Engineer: A tryptophan on one strand of our target, a YopX protein domain-containing protein from an unclassified Paenibacillus, stands out in the site this nanobody covers.

The target sequence is: MRNIKFRGKRVDNGEWVHGYLIGEDVIVGEIVEWDSEYFCTEFWQKVDPATVGQFIDLPNYGVWEGDIYEFTRPWSNGALERGVVKCTEHAEWAVNAWMLTGIYEHGKPIGNIHDNPELLQGENKLG

The starting nanobody is: QVQLQESGGGLVQAGGSLRLSCAASGRISDLDVLGWYRQAPGKERELVATITSRGLTNYADSVRGRFTIARDNAKNTVYLQMNSLNPEDTAVYYCNALRLDYAEHRVKRYWGQGTQVTVSS

In silico complex, binder last:
Amino acid sequence: MRNIKFRGKRVDNGEWVHGYLIGEDVIVGEIVEWDSEYFCTEFWQKVDPATVGQFIDLPNYGVWEGDIYEFTRPWSNGALERGVVKCTEHAEWAVNAWMLTGIYEHGKPIGNIHDNPELLQGENKLG
Amino acid sequence: QVQLQESGGGLVQAGGSLRLSCAASGRISDLDVLGWYRQAPGKERELVATITSRGLTNYADSVRGRFTIARDNAKNTVYLQMNSLNPEDTAVYYCNALRLDYAEHRVKRYWGQGTQVTVSS
């Protein structure tokens, strides 16, 4: 069974945990015990839902929802742009106005909105 | 005890659309996560989409942009709108629901019986 991977900050210590999201605020590990009604997992970590982000598995790149992605704009002779990796209203991954699938090979994550909000000093400064 | 019943499956041509419904015997507002899984012949069951009680949605990459999950608490039903279907979407689609037990750190899991979706080329 394939599951979508998530990260979030633990409410008890503020550290990142990675795993599978259940509901809005619990990240768990693999299922280790089950019966007809219930299952239990390797770990159970309550997280701050505001920090929860989905893993985006791109060829040769791993990117998280909430990453701050810095990339060279297409057709721009090297101009840099940065923004937050977000899901659009059409359920597609994007950075600012650019589809992630169209720019990810020409950039990299430089931080994330939860640890490094200072990297977002307004889009006008970068572009 | 929550019972889940899928409907809306069938045969559709490639490029077409289909809407699946899942009716619950209990209130879906009492369930923490609702979702759809699918299993194609010879493959493992895979997650398609989930929606939380507050409306947060998540999608498998293979269906993102084509499928939409929605819930209607008044009708006690969760839906999967499937657009731009292709033959690789052919599978039995299962409704799923989860209730979290925060005190015991365990998850109660409910499954429907499944509905067949067949996409012809």

How do they meet?

Analyst: All structures and binding outcomes here are computed predictions, not measurements. Numbering runs sequentially along each chain, without an antibody scheme. That tryptophan, target Trp44, forms a hydrophobic patch with Ile22, Val26 and Phe39, which the binder's CDR3 loop covers. CDR2 lies against target Gly23 and Glu24, while the framework reaches the target's N-terminus and the stretch from Ala91 to Trp93.

Engineer: Could R54N+R106Y weaken the interaction with the target?

Analyst: Yes, it likely weakens it greatly. In the baseline, CDR2's Arg54 forms a salt bridge with target Glu24, and CDR3's Arg106 rests on target Tyr38. The variant loses two positive charges beside an acidic surface, which may matter, but it has no reliable modelled placement and neither mutation can be singled out.

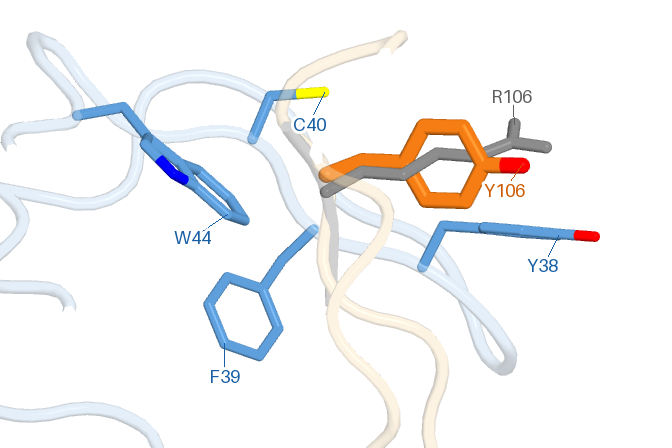
R106Y is shown with the old side chain in gray, the new one in orange, and target Tyr38, Phe39, Cys40 and Trp44 in blue. Dashes in these pictures mark polar contacts in a single prediction; the description keeps to bonds found in a majority of the models.

Engineer: Is binding lost with R106I?

Analyst: No, it's predicted to be preserved. Binder residue 106 trades its contact with target Tyr38 for one with Cys40, a reasonable partner for a nonpolar side chain. Arginine seems dispensable here, but the baseline stays.

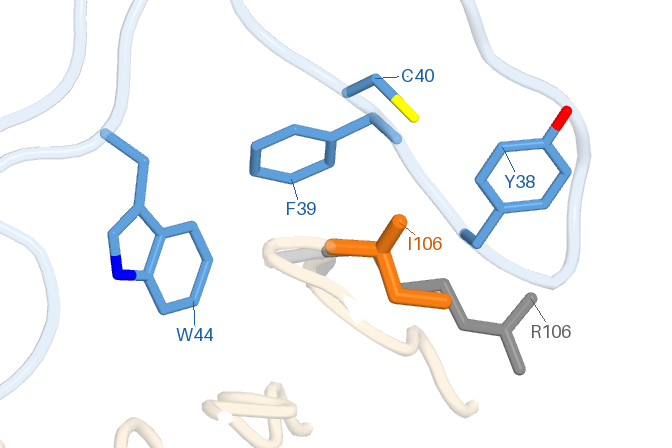
R106I is shown with target Tyr38, Phe39, Cys40 and Trp44.

Engineer: Does the Y102H variant outperform the baseline at binding?

Analyst: No, it's predicted to underperform. Tyr102 in CDR3 hydrogen-bonds to target Asp25 and lies against Val26 and Trp44. The smaller histidine loses that bond and only grazes target Val26, Trp44 and Lys46. A new salt bridge from binder Lys108 to target Glu37 apparently doesn't compensate.

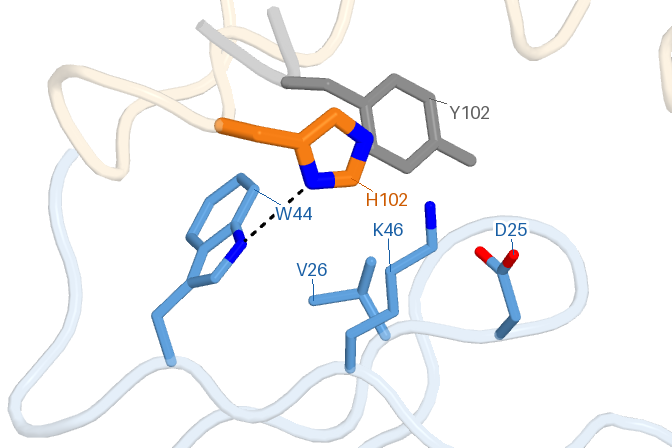
Y102H is shown with target Asp25, Val26, Trp44 and Lys46.

Engineer: If L56F+K108R went into the binder, would the complex be more or less stable?

Analyst: About equally stable, as modelled. In CDR2, Leu56 hardly reaches target Glu24, whereas phenylalanine settles against target Phe6 and Leu21. In CDR3, Arg108 turns the lysine's packing against target Glu37 into a salt bridge. However, the binder shifts and its Thr52 loses target Gly23 and Glu24, so gains and losses may cancel. Neither mutation is kept.

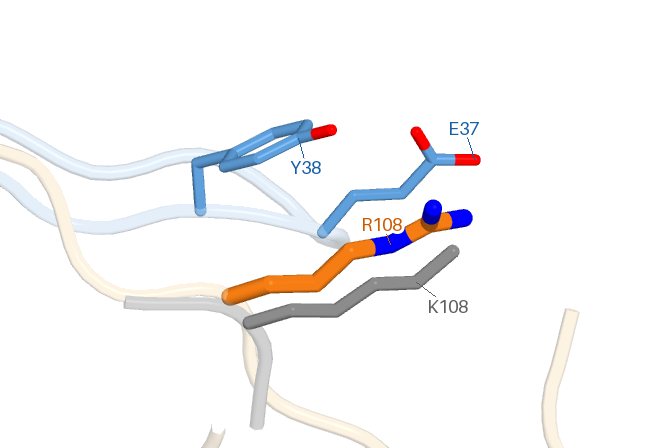
K108R is shown with target Glu37 and Tyr38.

Engineer: Could G55N weaken the interaction?

Analyst: Unlikely; it should stay similar. Gly55 in CDR2 only brushes target Glu24, and asparagine finds no lasting partner for its amide. Glycine stays.

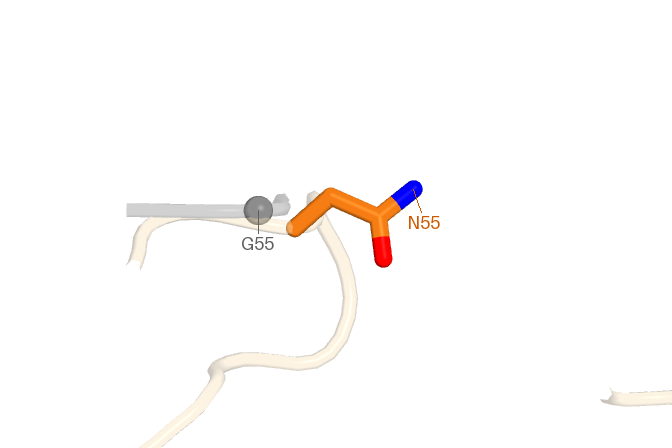
G55N is shown with no target residue near enough to draw.

Engineer: Is binding lost with L56E+Y102Q?

Analyst: Yes, predicted binding declines sharply, and no dependable arrangement emerges. Glutamate at binder position 56 might repel target Glu24, while glutamine at 102 removes the ring that covers target Val26 and Trp44. This trial can't separate the two effects.

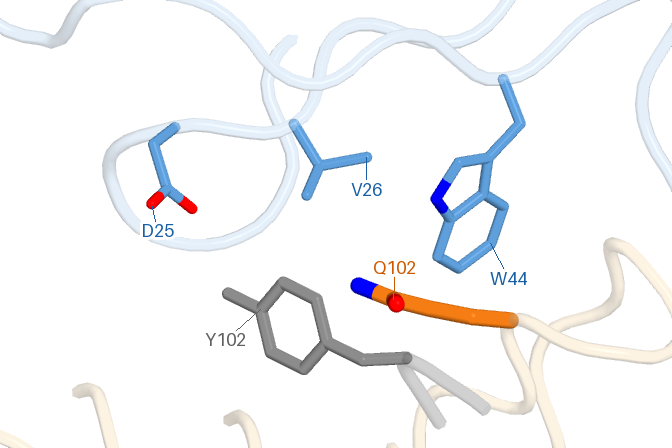
Y102Q is shown with target Asp25, Val26 and Trp44.

Engineer: Does the H105Y variant outperform the baseline?

Analyst: No, they're expected to perform alike. Either ring at this CDR3 position leans on target Trp44. Elsewhere a few contacts change, with binder Val107 losing Trp44, and the larger ring brings no net benefit. Histidine stays.

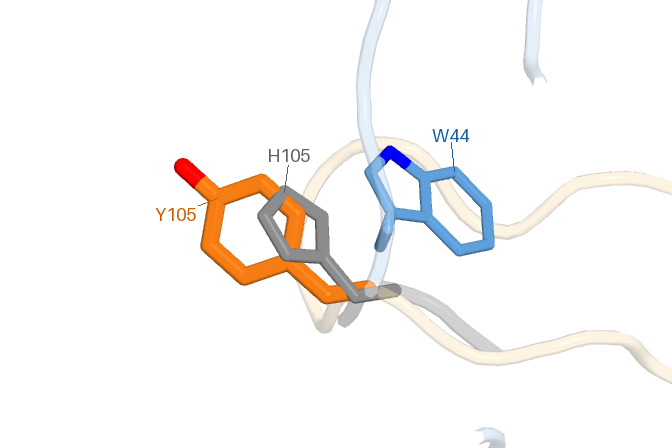
H105Y is shown with target Trp44.

Engineer: With L56V+R109N, would the complex be more or less stable?

Analyst: About equally stable in the prediction, so neither is adopted. Binder Val56 meets target Glu24 more fully than leucine does. In CDR3, Asn109 retains the arginine's contact with target Phe39 and its backbone-to-backbone hydrogen bond with target Glu37. Such a bond needs no particular side chain, which may explain the tolerance.

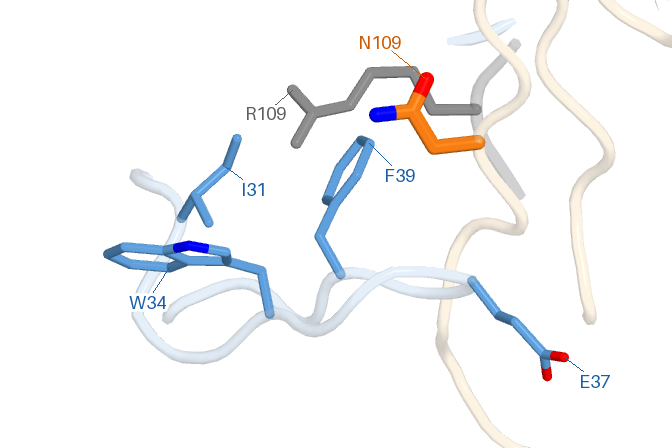
R109N is shown with target Ile31, Trp34, Glu37 and Phe39.

Engineer: Could Y102M weaken the interaction?

Analyst: Yes, it likely weakens it severely. The binder can't be placed with confidence, so there are no new contacts to read. Methionine is hydrophobic, but it has neither tyrosine's flat ring for target Val26 and Trp44 nor a hydroxyl for Asp25. Hydrophobicity alone seems insufficient.

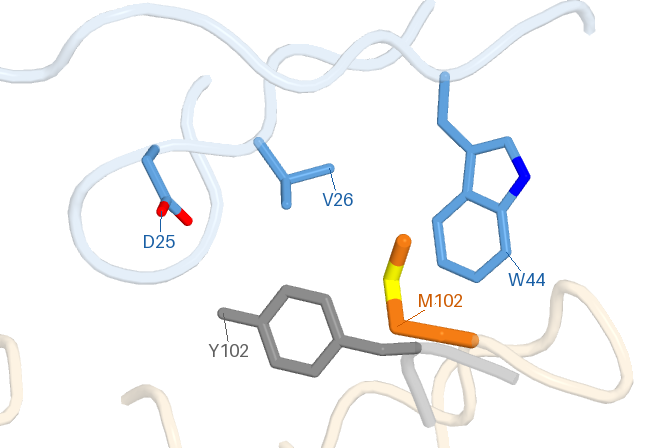
Y102M is shown with target Asp25, Val26 and Trp44.

Engineer: Is binding lost with Y102N?

Analyst: Yes, computed binding declines. Asparagine makes a hydrogen bond to target Trp44, but gives up tyrosine's packing and its bond to target Asp25. A small polar group appears to be a poor substitute for a residue that does both jobs.

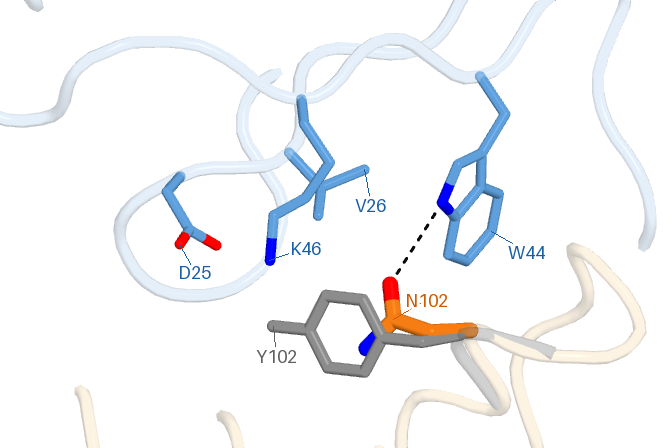
Y102N is shown with target Asp25, Val26, Trp44 and Lys46.

Engineer: Does the L56R variant outperform the baseline?

Analyst: Yes, it's predicted to outperform, and it becomes the baseline. Like leucine, arginine only skims target Glu24, though it also lightly reaches Leu21 and Val52. Binder Arg54 exchanges its salt bridge with Glu24 for a backbone hydrogen bond. These contacts don't clearly explain the gain; extra positive charge near an acidic loop is one possibility.

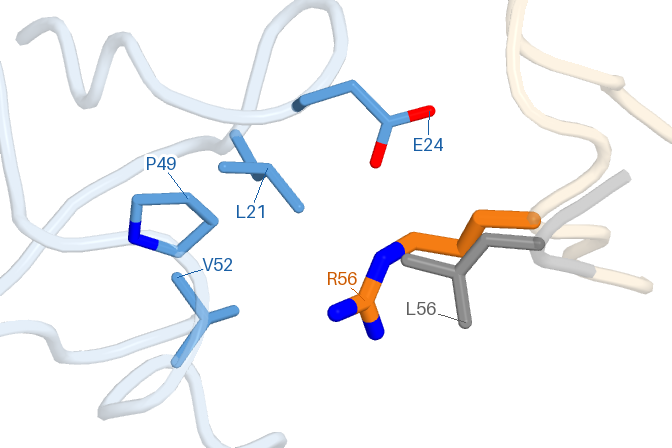
L56R is shown with target Leu21, Glu24, Pro49 and Val52.

Engineer: If R106H went in, would the complex be more or less stable?

Analyst: Less stable, by the prediction. Histidine sits against target Tyr38 just as arginine does, so the contacts leave this unexplained. Lost charge alone is an unconvincing reason, given that isoleucine is tolerated here in the starting design.

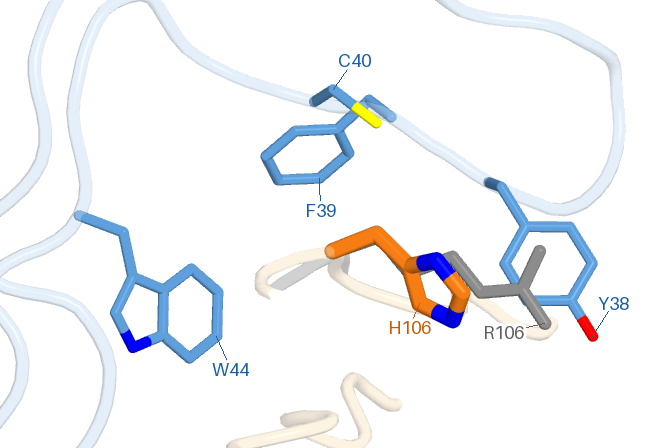
R106H is shown with target Tyr38, Phe39, Cys40 and Trp44.

Engineer: Could R109S weaken the interaction?

Analyst: Unlikely; it should stay similar. Even serine keeps the backbone bond with target Glu37 and the contact with Phe39. Together with the asparagine variant, this suggests that binder position 109 works mainly through its main chain. The baseline is unchanged.

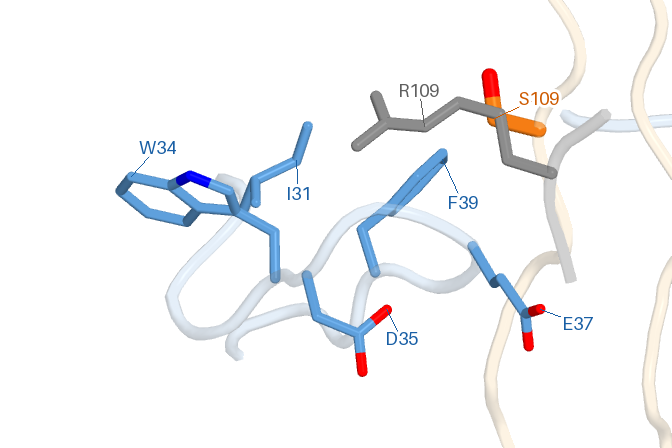
R109S is shown with target Ile31, Trp34, Asp35, Glu37 and Phe39.

Engineer: Is binding lost with V33Q?

Analyst: No, the prediction is a gain. Val33 in CDR1 rests on target Ile22, while the longer, polar glutamine hydrogen-bonds to the backbone of target Gly23. Binder Leu98 and Val107 pick up contacts with Ile22, and the backbone of binder Tyr59 bonds to target Gln54. The benefit plausibly comes from adding polar anchoring while Ile22 stays covered. V33Q joins L56R in the baseline.

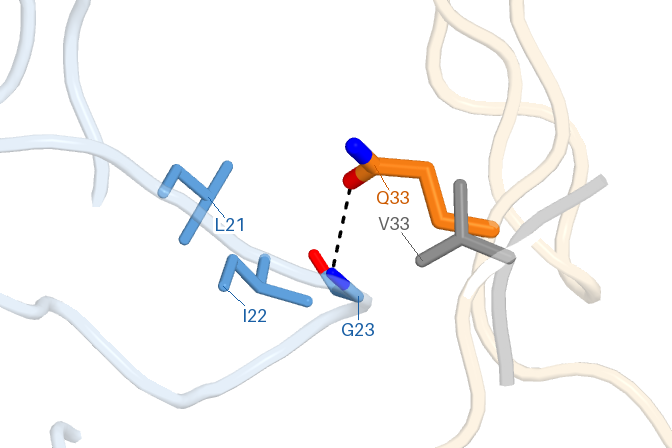
V33Q is shown with target Leu21, Ile22 and Gly23.

Engineer: Does the R54K variant outperform the baseline?

Analyst: No, they perform alike as modelled. Lysine preserves the positive charge, the packing against target Glu24 and the backbone hydrogen bond to it. The bond from binder Tyr59 to target Gln54 disappears without evident cost, so it probably matters little. Arginine stays.

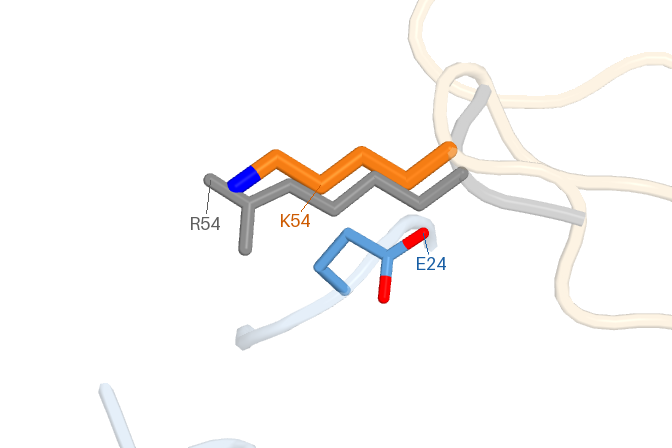
R54K is shown with target Glu24.

Engineer: With T52S+L98E, would the complex be more or less stable?

Analyst: More stable, by the prediction, and both are carried forward. Ser52 in CDR2 keeps threonine's contacts with target Gly23 and Glu24, including the hydrogen bond to Glu24. In CDR3, Glu98 leaves target Ile22 to form a salt bridge with Arg2 and lie against Phe39. Binder Gln33 now meets target Ile22, binder Arg56 settles on target Leu21, and binder Leu47 pairs backbones with target Met1. The new charge pair is an appealing explanation, but neither mutation is tested alone.

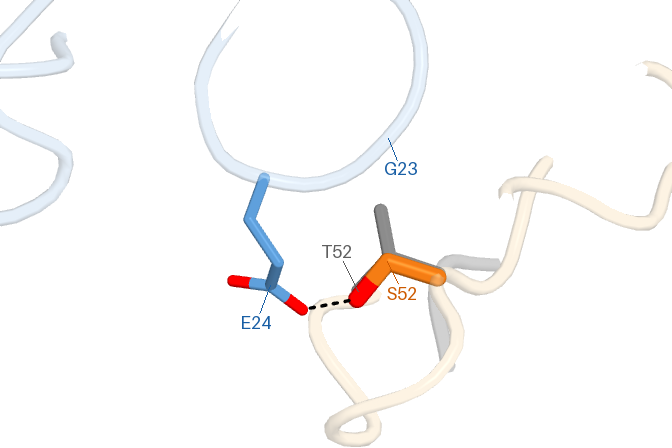
T52S is shown with target Gly23 and Glu24.

Engineer: Could R56I+H105G weaken the interaction?

Analyst: Yes, it likely weakens it a great deal. In this baseline, binder Arg56 lies along target Leu21 and Val52 and forms a salt bridge with Glu65. Isoleucine contacts target Phe6 instead. Glycine at binder position 105 removes the ring against target Trp44, leaving only faint contact, and binder Leu47 loses target Met1 and Ile4. Either mutation, or both, could be responsible.

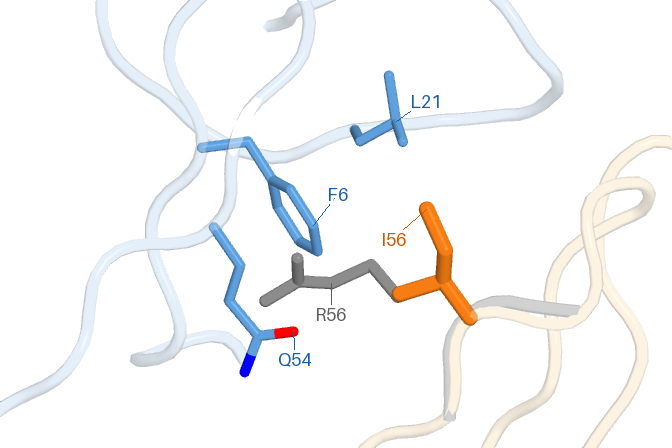
R56I is shown with target Phe6, Leu21 and Gln54, with the old binder laid onto the new pose.

Engineer: Is binding lost with L100A+Y102L?

Analyst: Yes, predicted binding falls steeply. CDR3's Leu100 spans target Ile22, Val26 and Trp44, but alanine reaches only Trp44. Leucine at binder position 102 also keeps only Trp44, losing Val26 and the bond to target Asp25. Uncovering so much of the patch probably explains the drop, though each mutation's share is unknown.

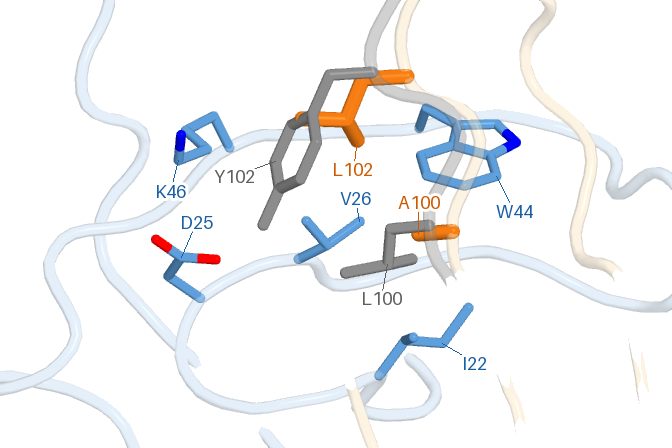
L100A+Y102L is shown with target Ile22, Asp25, Val26, Trp44 and Lys46.

Engineer: Which design comes out best overall?

Analyst: The one carrying V33Q+T52S+L56R+L98E. It is predicted to bind far better than the start, and its interface is modelled with confidence.

Its sequence is: QVQLQESGGGLVQAGGSLRLSCAASGRISDLDQLGWYRQAPGKERELVATISSRGRTNYADSVRGRFTIARDNAKNTVYLQMNSLNPEDTAVYYCNAERLDYAEHRVKRYWGQGTQVTVSS

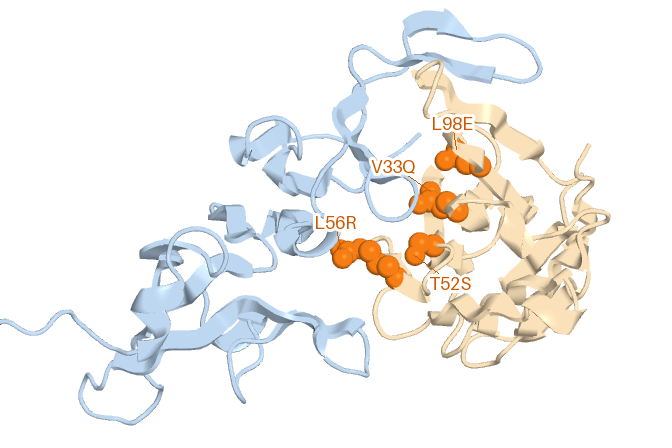
The whole final complex is shown with the target in pale blue, the binder in pale orange, and the side chains that differ from the start as orange spheres.

Engineer: So what does this target want from a binder?

Analyst: The predictions favor nonpolar cover for target Ile22, Val26, Phe39 and Trp44, supplied by binder Leu100, Tyr102 and Val107, with histidine or tyrosine at 105. Tyrosine at 102 has the strongest support, probably because it combines ring packing with a hydrogen bond to target Asp25. Binder positions 107 and 109 pair backbones with target Phe39 and Glu37, and 109 accepts smaller polar side chains.

Around that core, they favor matched polar groups: glutamine at binder position 33 for the backbone of target Gly23, and arginine at 56 for target Leu21, Val52 and Glu65. Serine at 52 and glutamate at 98, facing target Glu24 and Arg2 respectively, are supported as a pair. Either arginine or lysine serves at 54.

They argue against replacing binder Tyr102 or putting histidine at 106. Shrinking 100 or 105, asparagine at 54, tyrosine at 106, and glutamate or isoleucine at 56 also look risky, though that evidence comes only from paired mutations.